# Side-chain substitutions in an antibody against the Escherichia coli inhibitor of g-type lysozyme

Target sequence: AGKNVNVEFRKGHSSAQYSGEIKGYDYDTYTFYAKKGQKVHVSISNEGADTYLFGPGIDDSVDLSRYSPELDSHGQYSLPASGKYELRVLQTRNDARKNKTKKYNVDIQIK

Starting antibody Fv: VH: EVQLVQSGAEVKKPGESLKISCKGSGYDITKYFIGWVRQMPGKGLEWMGYIKFSNGLTRYSEKFKVQVTISADKSISTAYLQWSSLKASDTAMYYCARLPSRGRLRAAFDVWGQGTLVTVSS VL: DIVMTQTPLSLSVTPGQPASISCRSSQSSSEGFPNRGVHWYLQKPGQSPQLLIYEVSDQASGVPDRFSGSGSGTDFTLKISRVEAEDVGVYYCMQLYAGSATFGQGTKVEIK

Computed backbone of the complex, before any changes:
């Protein structure tokens, strides 16, 4: 079972850093509130871990991996609506089926 | 059957405009981007840009972003590549290809059109 | 934009022998391990390109087992364990990164 974190930004800061570990099909969840038009940038230290965004205005999920076509030239995604978002950190289904463990550091930036 | 069907070959003169098309069928177009790729005679593949059907999100190669316009009409499952003023150096084969927006195949051009040959000469 | 550098640019192979094609990304490795997001295509003579390998090492549908991909750091390799006549064509690596896609220069594979 993964962890659930409410993202908190220090006063005057737009980014927050977290560390975690996921095993098998578990995933960690990072929750934040944001407004339409704000831009999200996510970077993660372990390339075998993926980051998917869920929230208002998103039909299914948005892949925020640096290799996703959804990102702009600054590696950012513009949020389609105001409300509560969940960023999930998980591994591929193939690695999950092999019960692999992935340690990661994630940086979440909302501007 | 998933298919991308492109408009036919074009023979044009420098300074003329052109809009070529790429029509998708057999899949849910709102889950995909369509990309455009140029291949000059005897040369390699060059990415030009892509567009997401669901919301019109468009990305361009720096080389091409002031030279062409990429657009889409979701109602007829068609993406377009457009020039306002062709040059002889635009003579090339132009491919469209789709890429999934997520999953293991994300950002891979998994299905390609047959190509549109554009010839620009005096 | 990133740059994808392929070597060799041309390869002449005896049928049944292995072939290996390298591709290097100019992507910075400082953001973790950049051994994802690389795809390989084959363009056979007179045809449109076709997806061969995606996400470094996964075979596309219908691709023979003799094709394999691997990567380490910013270096990626496509291998053909036993080259057949139908494998002739130009092989391209490609990476999409930060909203931009880049193909390598291509490697022409011929049978000698």
């Amino acid at each position: 079972a993964g962890k659930n974190v409410n993202v908190e930004f220090r006063k005057g800061h737009s980014s927050a850093q977290y560390s975690g570990e996921i095993k098998g099909y578990d995933y960690d969840t990072y929750t934040f509130y944001a407004k339409k038009g704000q831009k999200v940038h996510v970077s993660i230290s372990n390339e075998g871990a993926d980051t998917y965004l869920f929230g208002p205005g998103i039909d299914d999920s948005v892949d925020l991996s640096r290799y996703s076509p959804e990102l702009d030239s600054h590696g950012q995604y513009s949020l389609p609506a105001s409300g509560k978002y969940e960023l999930r950190v998980l591994q591929t289904r193939n690695d999950a089926r092999k019960n692999k463990t992935k340690k990661y550091n994630v940086d979440i930036q909302i501007k | 059957e998933v298919q991308l069907v492109q408009s036919g070959a074009e023979v044009k003169k420098p300074g003329e405009s052109l809009k070529i098309s790429c029509k998708g069928s057999g899949y849910d177009i709102t889950k995909y981007f369509i990309g455009w790729v140029r291949q000059m005679p005897g040369k390699g593949l060059e990415w030009m840009g892509y567009i997401k059907f669901s919301n019109g999100l468009t990305r361009y190669s720096e080389k091409f972003k002031v030279q062409v316009t990429i657009s889409a009409d979701k109602s007829i499952s068609t993406a377009y590549l457009q020039w306002s003023s062709l040059k002889a150096s635009d003579t090339a084969m132009y491919y469209c290809a789709r890429l999934p927006s997520r999953g293991r195949l994300r950002a891979a051009f998994d299905v390609w059109g047959q190509g549109t040959l554009v010839t620009v000469s005096s | 934009d990133i740059v994808m550098t392929q070597t060799p640019l041309s390869l002449s192979v005896t049928p049944g022998q292995p072939a290996s094609i390298s591709c290097r990304s100019s992507q910075s490795s400082s953001e973790g391990f950049p051994n994802r997001g690389v795809h390989w295509y084959l363009q056979k003579p007179g045809q449109s390109p076709q997806l061969l390998i995606y996400e470094v090492s996964d075979q596309a549908s219908g691709v023979p087992d003799r094709f394999s991909g691997s990567g380490s750091g910013t270096d990626f390799t496509l291998k053909i364990s036993r080259v057949e006549a139908e494998d002739v064509g130009v092989y391209y690596c490609m990476q999409l990164y930060a909203g931009s896609a880049t193909f390598g220069q291509g490697t022409k594979v011929e049978i000698k």

The site centres on a target loop carrying Arg66, Tyr67, Pro69 and Glu70, flanked by the acidic Glu47, Asp50, Asp60 and Asp63. Numbering is sequential along each chain. All structures and outcomes here are computed rather than measured, so read each binding effect as a prediction. Each round starts from the working design, the best so far.

## Round 1: heavy-chain Arg102Lys, Ala107Asn; light-chain Phe33Val, Pro34Val

Heavy-chain Arg102 contacts target Tyr52, Asp60 and Ser61, while heavy-chain Ala107 grazes target Tyr67. As a result of the four substitutions, predicted affinity holds, and none is kept.

The asparagine hydrogen-bonds to the target Tyr67 backbone and both valines touch target Glu47, but losses elsewhere may offset this.

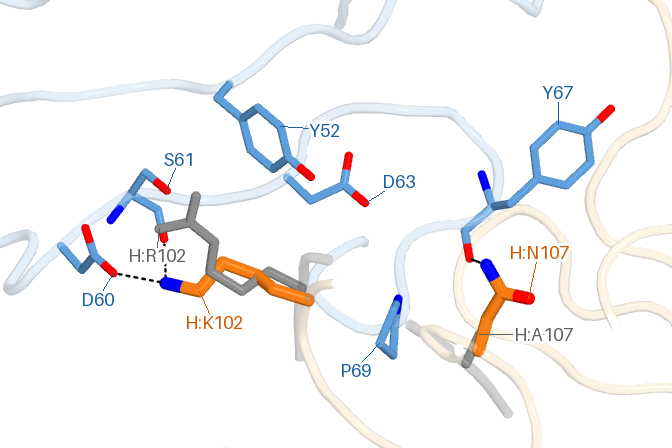
Heavy-chain Arg102Lys and Ala107Asn near target Asp60 and Tyr67, with old side chains gray, new ones orange and target residues blue. In every panel, a dashed line is a polar contact in that particular model; the description keeps to bonds found in a majority of the models.

## Round 2: light-chain Ser30Gly, Glu31Thr, Pro34Thr, Ala98Leu

Light-chain Glu31 forms a salt bridge with target Arg66, whose backbone hydrogen-bonds to that of light-chain Ala98. With these substitutions, the modelled antibody appears to bind more tightly and becomes the working design.

The leucine keeps the backbone bond and adds packing against target Arg66 and Ser73. The salt bridge goes, but the threonines hydrogen-bond to target Arg66 and Glu47. Extra buried surface plausibly helps, though no substitution is isolated.

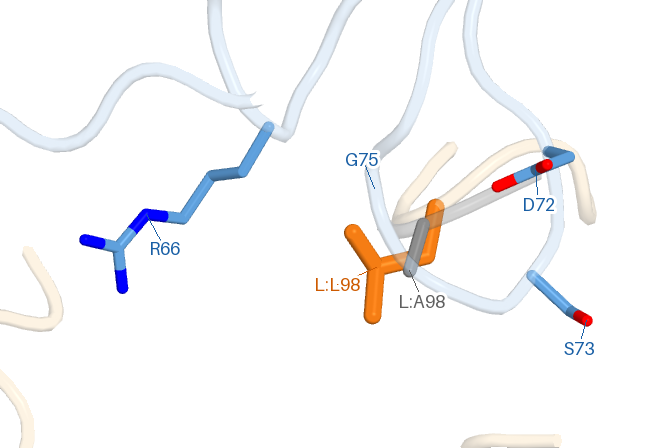
Light-chain Ala98Leu near target Arg66 and Ser73.

## Round 3: heavy-chain Arg102Lys; light-chain Ser29Leu, Gln59Arg

Heavy-chain Arg102 pairs with target Asp60; neither light-chain residue has a lasting contact. Swapping in this set is predicted to leave an equally good binder, so the working design stands.

Lysine, also long and positive, reproduces arginine's contacts, which may explain the tie.

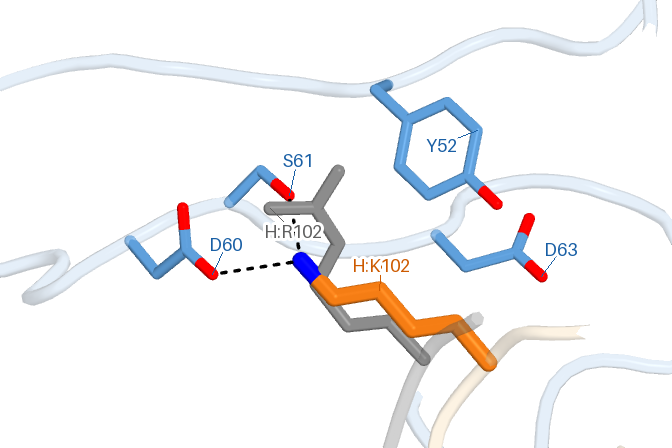
Heavy-chain Arg102Lys near target Tyr52, Asp60 and Ser61.

## Round 4: heavy-chain Thr30Ile, Arg102Lys, Ala107Asn; light-chain Phe33Asp

Light-chain Phe33 brushes target Glu47. For this combination, the prediction is slightly weakened binding, and it is dropped.

The aspartate pairs with the target's Lys102, but heavy-chain Arg106 loses its salt bridge to target Asp63. Adding negative charge near target Glu47 may also cost something.

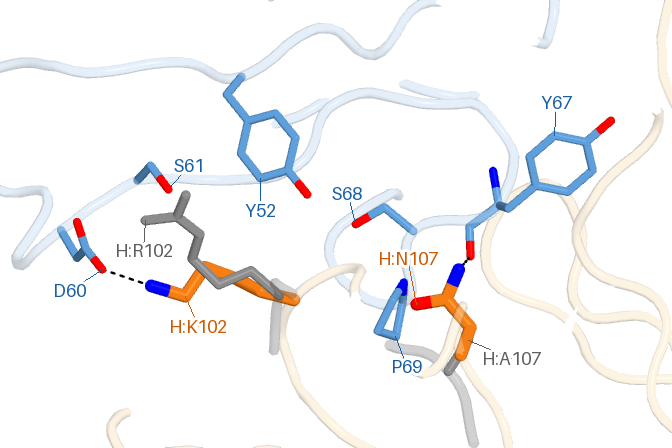
Heavy-chain Arg102Lys and Ala107Asn near target Asp60, Tyr67 and Pro69.

## Round 5: heavy-chain Leu105Ala, Ala107Asn; light-chain Tyr97Phe

Heavy-chain Ala107 scarcely reaches target Tyr67, while light-chain Tyr97 lies against target Arg66 and Tyr67. As a result of these substitutions, predicted affinity increases slightly, and all three carry forward.

Phenylalanine preserves the packing without a hydroxyl. Asparagine's amide can bond where a methyl cannot, and its hydrogen bond to the target Tyr67 backbone may contribute.

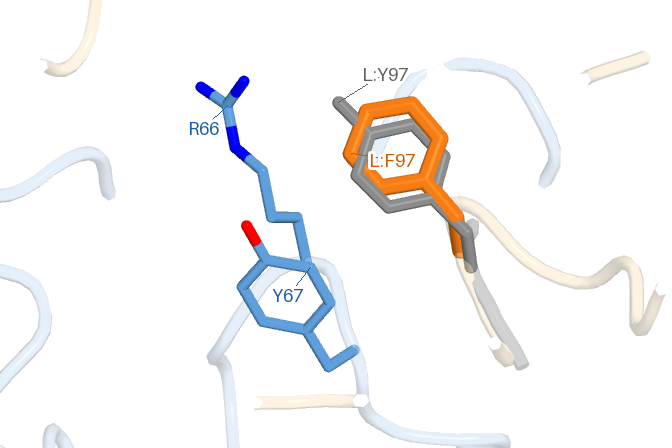
Light-chain Tyr97Phe near target Arg66 and Tyr67.

## Round 6: heavy-chain Thr30Ile, Ile34Thr, Arg102Lys

Of the three old residues, only the arginine steadily engages the target, at Asp60. With these substitutions, the antibody is predicted to bind more tightly and becomes the working design.

Lysine keeps the salt bridge and adds contacts with target Tyr52 and Ser61. Yet it brings no gain in earlier combinations, so the contacts explain this result only partly.

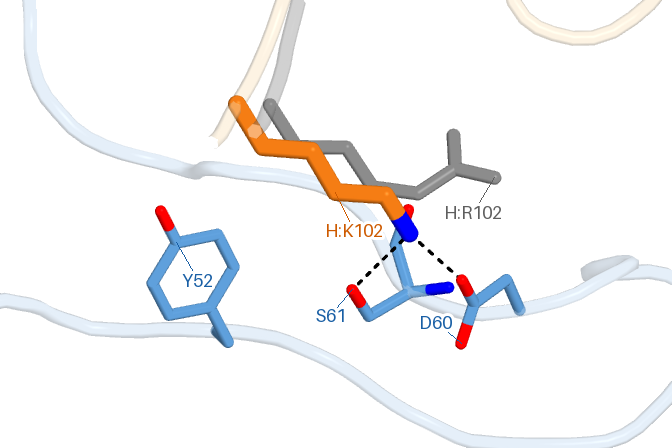
Heavy-chain Arg102Lys near target Tyr52, Asp60 and Ser61.

## Round 7: heavy-chain Pro100Thr; light-chain Thr31Pro, Phe97Leu

Light-chain Phe97 rests on target Arg66 and Tyr67; the other two lack stable contacts. Swapping in this trio is expected to leave an equally good binder, and it is not kept.

Leucine touches both partners, suggesting that an aromatic ring is optional.

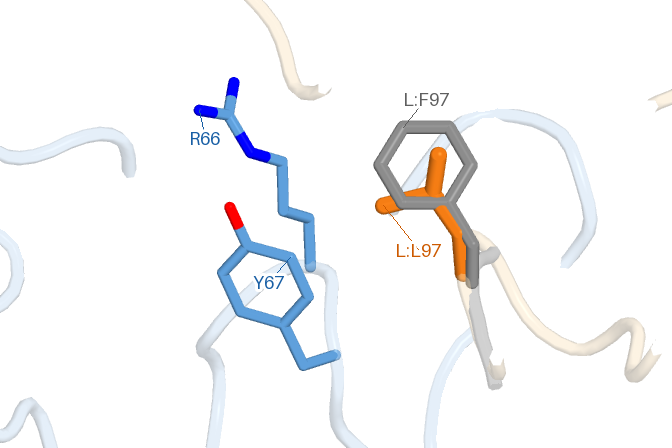
Light-chain Phe97Leu near target Arg66 and Tyr67.

## Round 8: heavy-chain Tyr50Met, Ser101Met; light-chain Leu96Met

All three old residues pack around target Pro69, and the tyrosine hydrogen-bonds to its backbone. Computed binding is about unchanged, so the working design stays.

Heavy-chain Met50 retains the packing, and heavy-chain Met101 shifts to target Glu70. Heavy-chain Arg59 takes over the backbone bond, perhaps compensating for the missing hydroxyl.

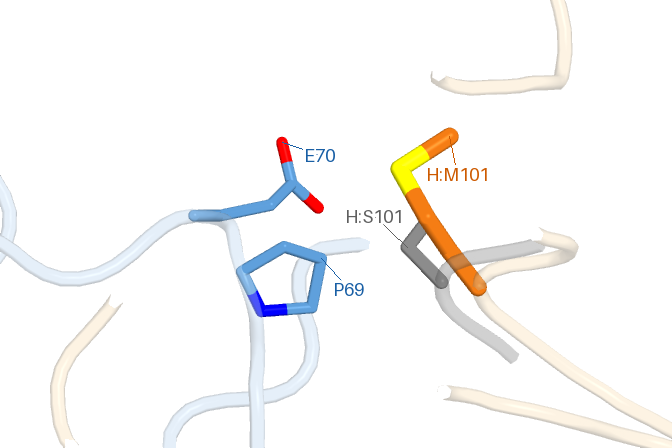
Heavy-chain Ser101Met near target Pro69 and Glu70.

## Round 9: heavy-chain Ile30Thr; light-chain Thr31Pro, Phe97Val

Again only the phenylalanine has steady partners, target Arg66 and Tyr67. As a result of these substitutions, predicted affinity holds, and none is adopted.

Even the smaller valine reaches both. The heavy-chain reversion also hints that Ile30 is dispensable.

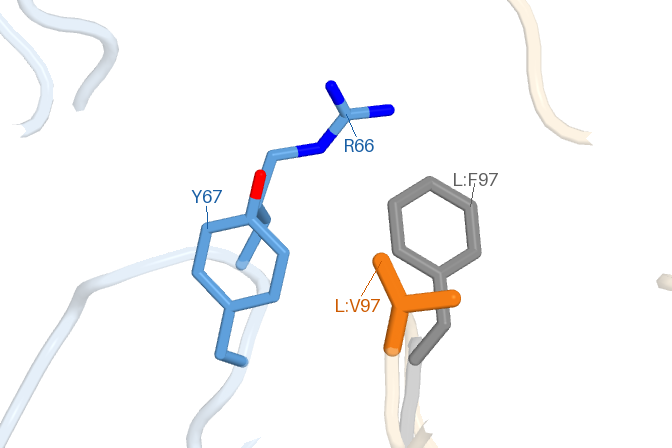
Light-chain Phe97Val near target Arg66 and Tyr67.

## Round 10: heavy-chain Lys102His; light-chain Phe33Thr, Leu96Val

The lysine pairs with target Asp60, the phenylalanine touches target Glu47, and the leucine meets target Pro69. With these substitutions, the modelled antibody appears to bind slightly less tightly and is set aside.

Histidine bonds to target Ser61 without a salt bridge, and threonine loses touch with the target. Valine still packs, but heavy-chain Tyr50 and Ser101 lose contacts with target Pro69. No single cause stands out.

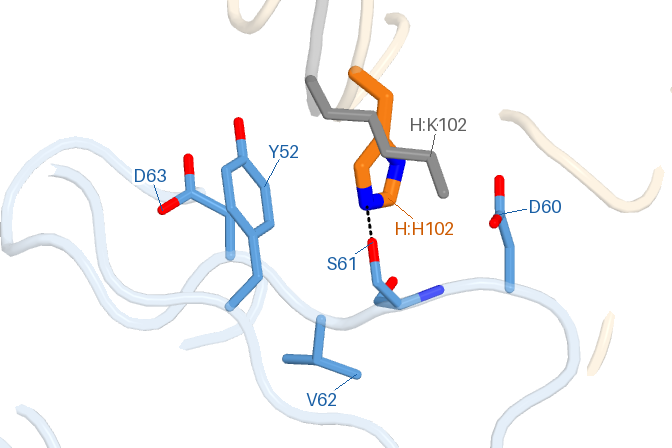
Heavy-chain Lys102His near target Tyr52, Asp60 and Ser61.

## Round 11: light-chain Ser29Leu, Thr31Pro, Leu98Gly

Light-chain Leu98 bonds to the target Arg66 backbone and packs against target Arg66 and Ser73. Swapping in this set is predicted to leave a far weaker binder, and it is rejected.

Glycine loses the packing, and its backbone bond moves to target Ser73. Both other substitutions appear in neutral rounds, so glycine's missing side chain and added flexibility are the likeliest cause.

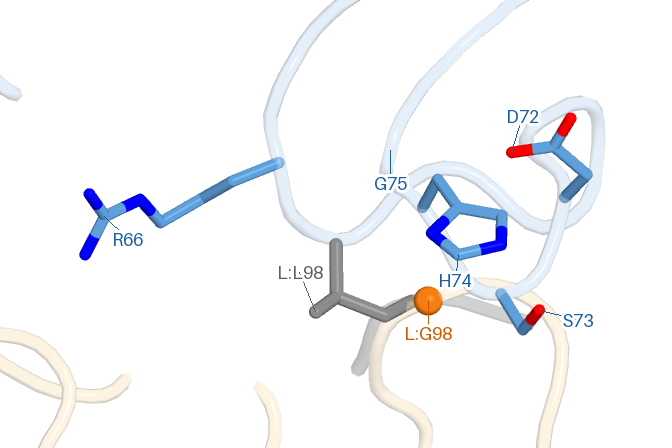
Light-chain Leu98Gly near target Arg66 and Ser73.

## Round 12: heavy-chain Lys102Leu; light-chain Thr31Asp, Leu98Asn

Heavy-chain Lys102 contacts target Tyr52, Asp60 and Ser61, while light-chain Leu98 covers target Arg66 and Ser73. The prediction is weakened binding, so the working design stands.

Heavy-chain Leu102 retains only target Tyr52. Light-chain Asn98 keeps the backbone bond to target Arg66 but no longer packs against it. Either loss could matter.

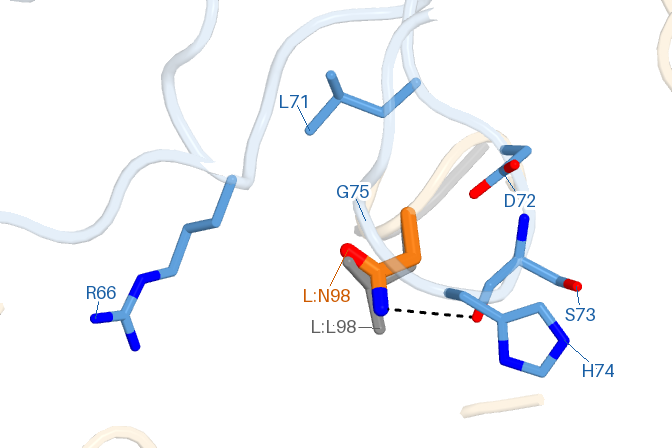
Light-chain Leu98Asn near target Arg66 and Ser73.

## Round 13: heavy-chain Lys102Asn; light-chain Gln27Phe, Gly32Gln, Gln95Tyr

The lysine has the same partners, and both old glutamines skim target Tyr67. As a result of these substitutions, predicted affinity holds, and none is kept.

Asparagine also retains only target Tyr52. The bridge to target Asp60 therefore seems dispensable, shifting suspicion in round 12 toward the light chain.

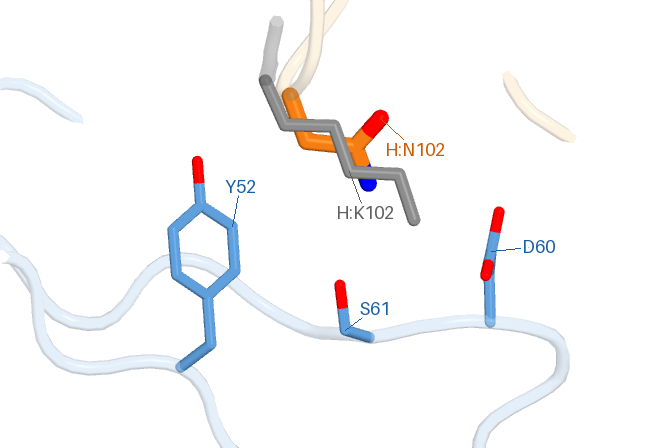
Heavy-chain Lys102Asn near target Tyr52, Asp60 and Ser61.

## Round 14: heavy-chain Ala108Ser; light-chain Thr31Pro, Phe97Leu

Only the phenylalanine sits firmly on the target, at Arg66 and Tyr67. With this set, the modelled antibody appears to bind just as tightly, and the working design stays.

Leucine again preserves both contacts, suggesting that nonpolar bulk suffices.

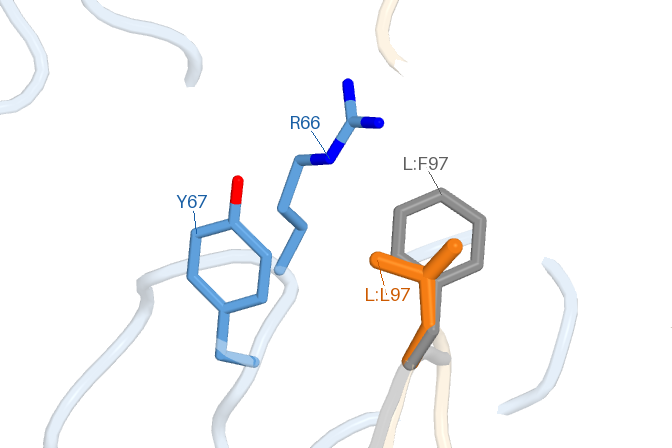
Light-chain Phe97Leu near target Arg66 and Tyr67.

## Round 15: heavy-chain Leu57His; light-chain Thr31Glu, Arg36Ser, Gln95Val

Light-chain Arg36 pairs with target Asp50 and bonds to the target Glu47 backbone. Swapping in these four is expected to leave an equally good binder, and they are not adopted.

Serine loses both interactions. Possibly in compensation, the new glutamate pairs with target Arg66 and the histidine bonds to the target Pro69 backbone.

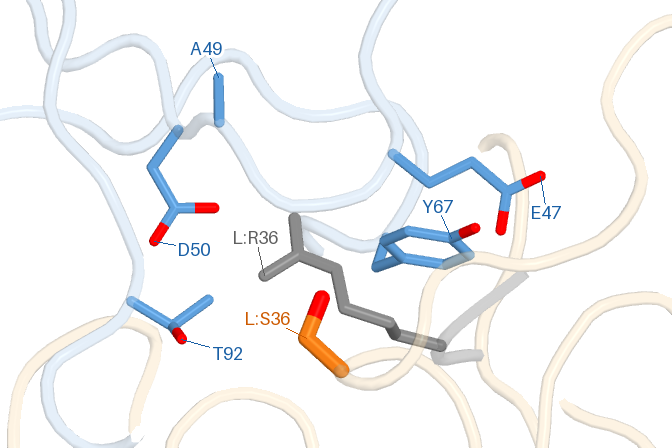
Light-chain Arg36Ser near target Glu47 and Asp50.

## Round 16: heavy-chain Lys52Asn; light-chain Phe33His, Leu96Val

Heavy-chain Lys52 forms a salt bridge with target Glu70, while light-chain Phe33 and Leu96 touch target Glu47 and Pro69, respectively. The prediction is greatly weakened binding, and the set is dropped.

Asparagine offers target Glu70 only a hydrogen bond, and heavy-chain Lys102 leaves target Asp60 to pair with it. Valine shifts to target Tyr67 as contacts around target Pro69 loosen. Since round 10 includes that valine at little cost, the lost charge is the leading suspect.

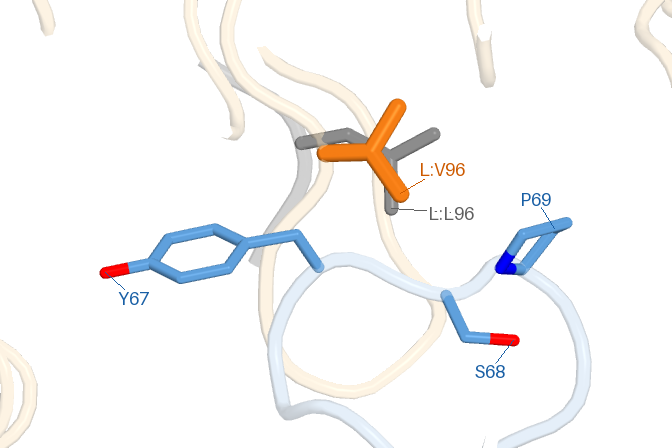
Light-chain Leu96Val near target Tyr67 and Pro69.

## The final design

The round 6 design is the best overall, predicted to bind far better than the start and with a confidently modelled interface. It carries heavy-chain Thr30Ile, Ile34Thr, Arg102Lys, Leu105Ala and Ala107Asn, plus light-chain Ser30Gly, Glu31Thr, Pro34Thr, Tyr97Phe and Ala98Leu.

Final sequence: VH: EVQLVQSGAEVKKPGESLKISCKGSGYDIIKYFTGWVRQMPGKGLEWMGYIKFSNGLTRYSEKFKVQVTISADKSISTAYLQWSSLKASDTAMYYCARLPSKGRARNAFDVWGQGTLVTVSS VL: DIVMTQTPLSLSVTPGQPASISCRSSQSSGTGFTNRGVHWYLQKPGQSPQLLIYEVSDQASGVPDRFSGSGSGTDFTLKISRVEAEDVGVYYCMQLFLGSATFGQGTKVEIK

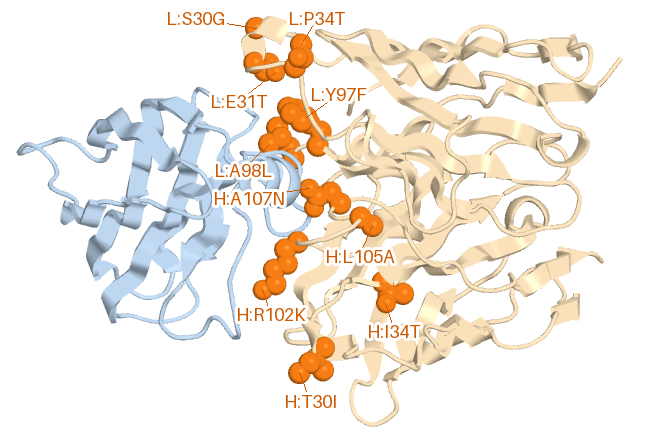
The final complex, target pale blue and antibody pale orange, with side chains that differ from the start as orange spheres.

## What this target wants

The predictions favor close packing along the target loop from Arg66 to Ser73. Leucine suits light-chain position 98, combining packing with a backbone hydrogen bond, while light-chain position 97 accepts phenylalanine, leucine or valine. Heavy-chain Phe33, Tyr50, Leu99 and Ser101 join light-chain Leu96 around target Pro69, and heavy-chain Asn107 bonds to the target Tyr67 backbone.

They also favor positive side chains facing the target's acids, especially heavy-chain Lys52 at target Glu70. Heavy-chain Arg106, never substituted, pairs with target Asp50 and Asp63. The charges on heavy-chain Lys102 and light-chain Arg36 seem more replaceable.

The models argue against glycine, and perhaps asparagine, at light-chain position 98, against neutralizing heavy-chain Lys52, and possibly against valine at light-chain position 96. Each preference is inferred from substitutions made in groups.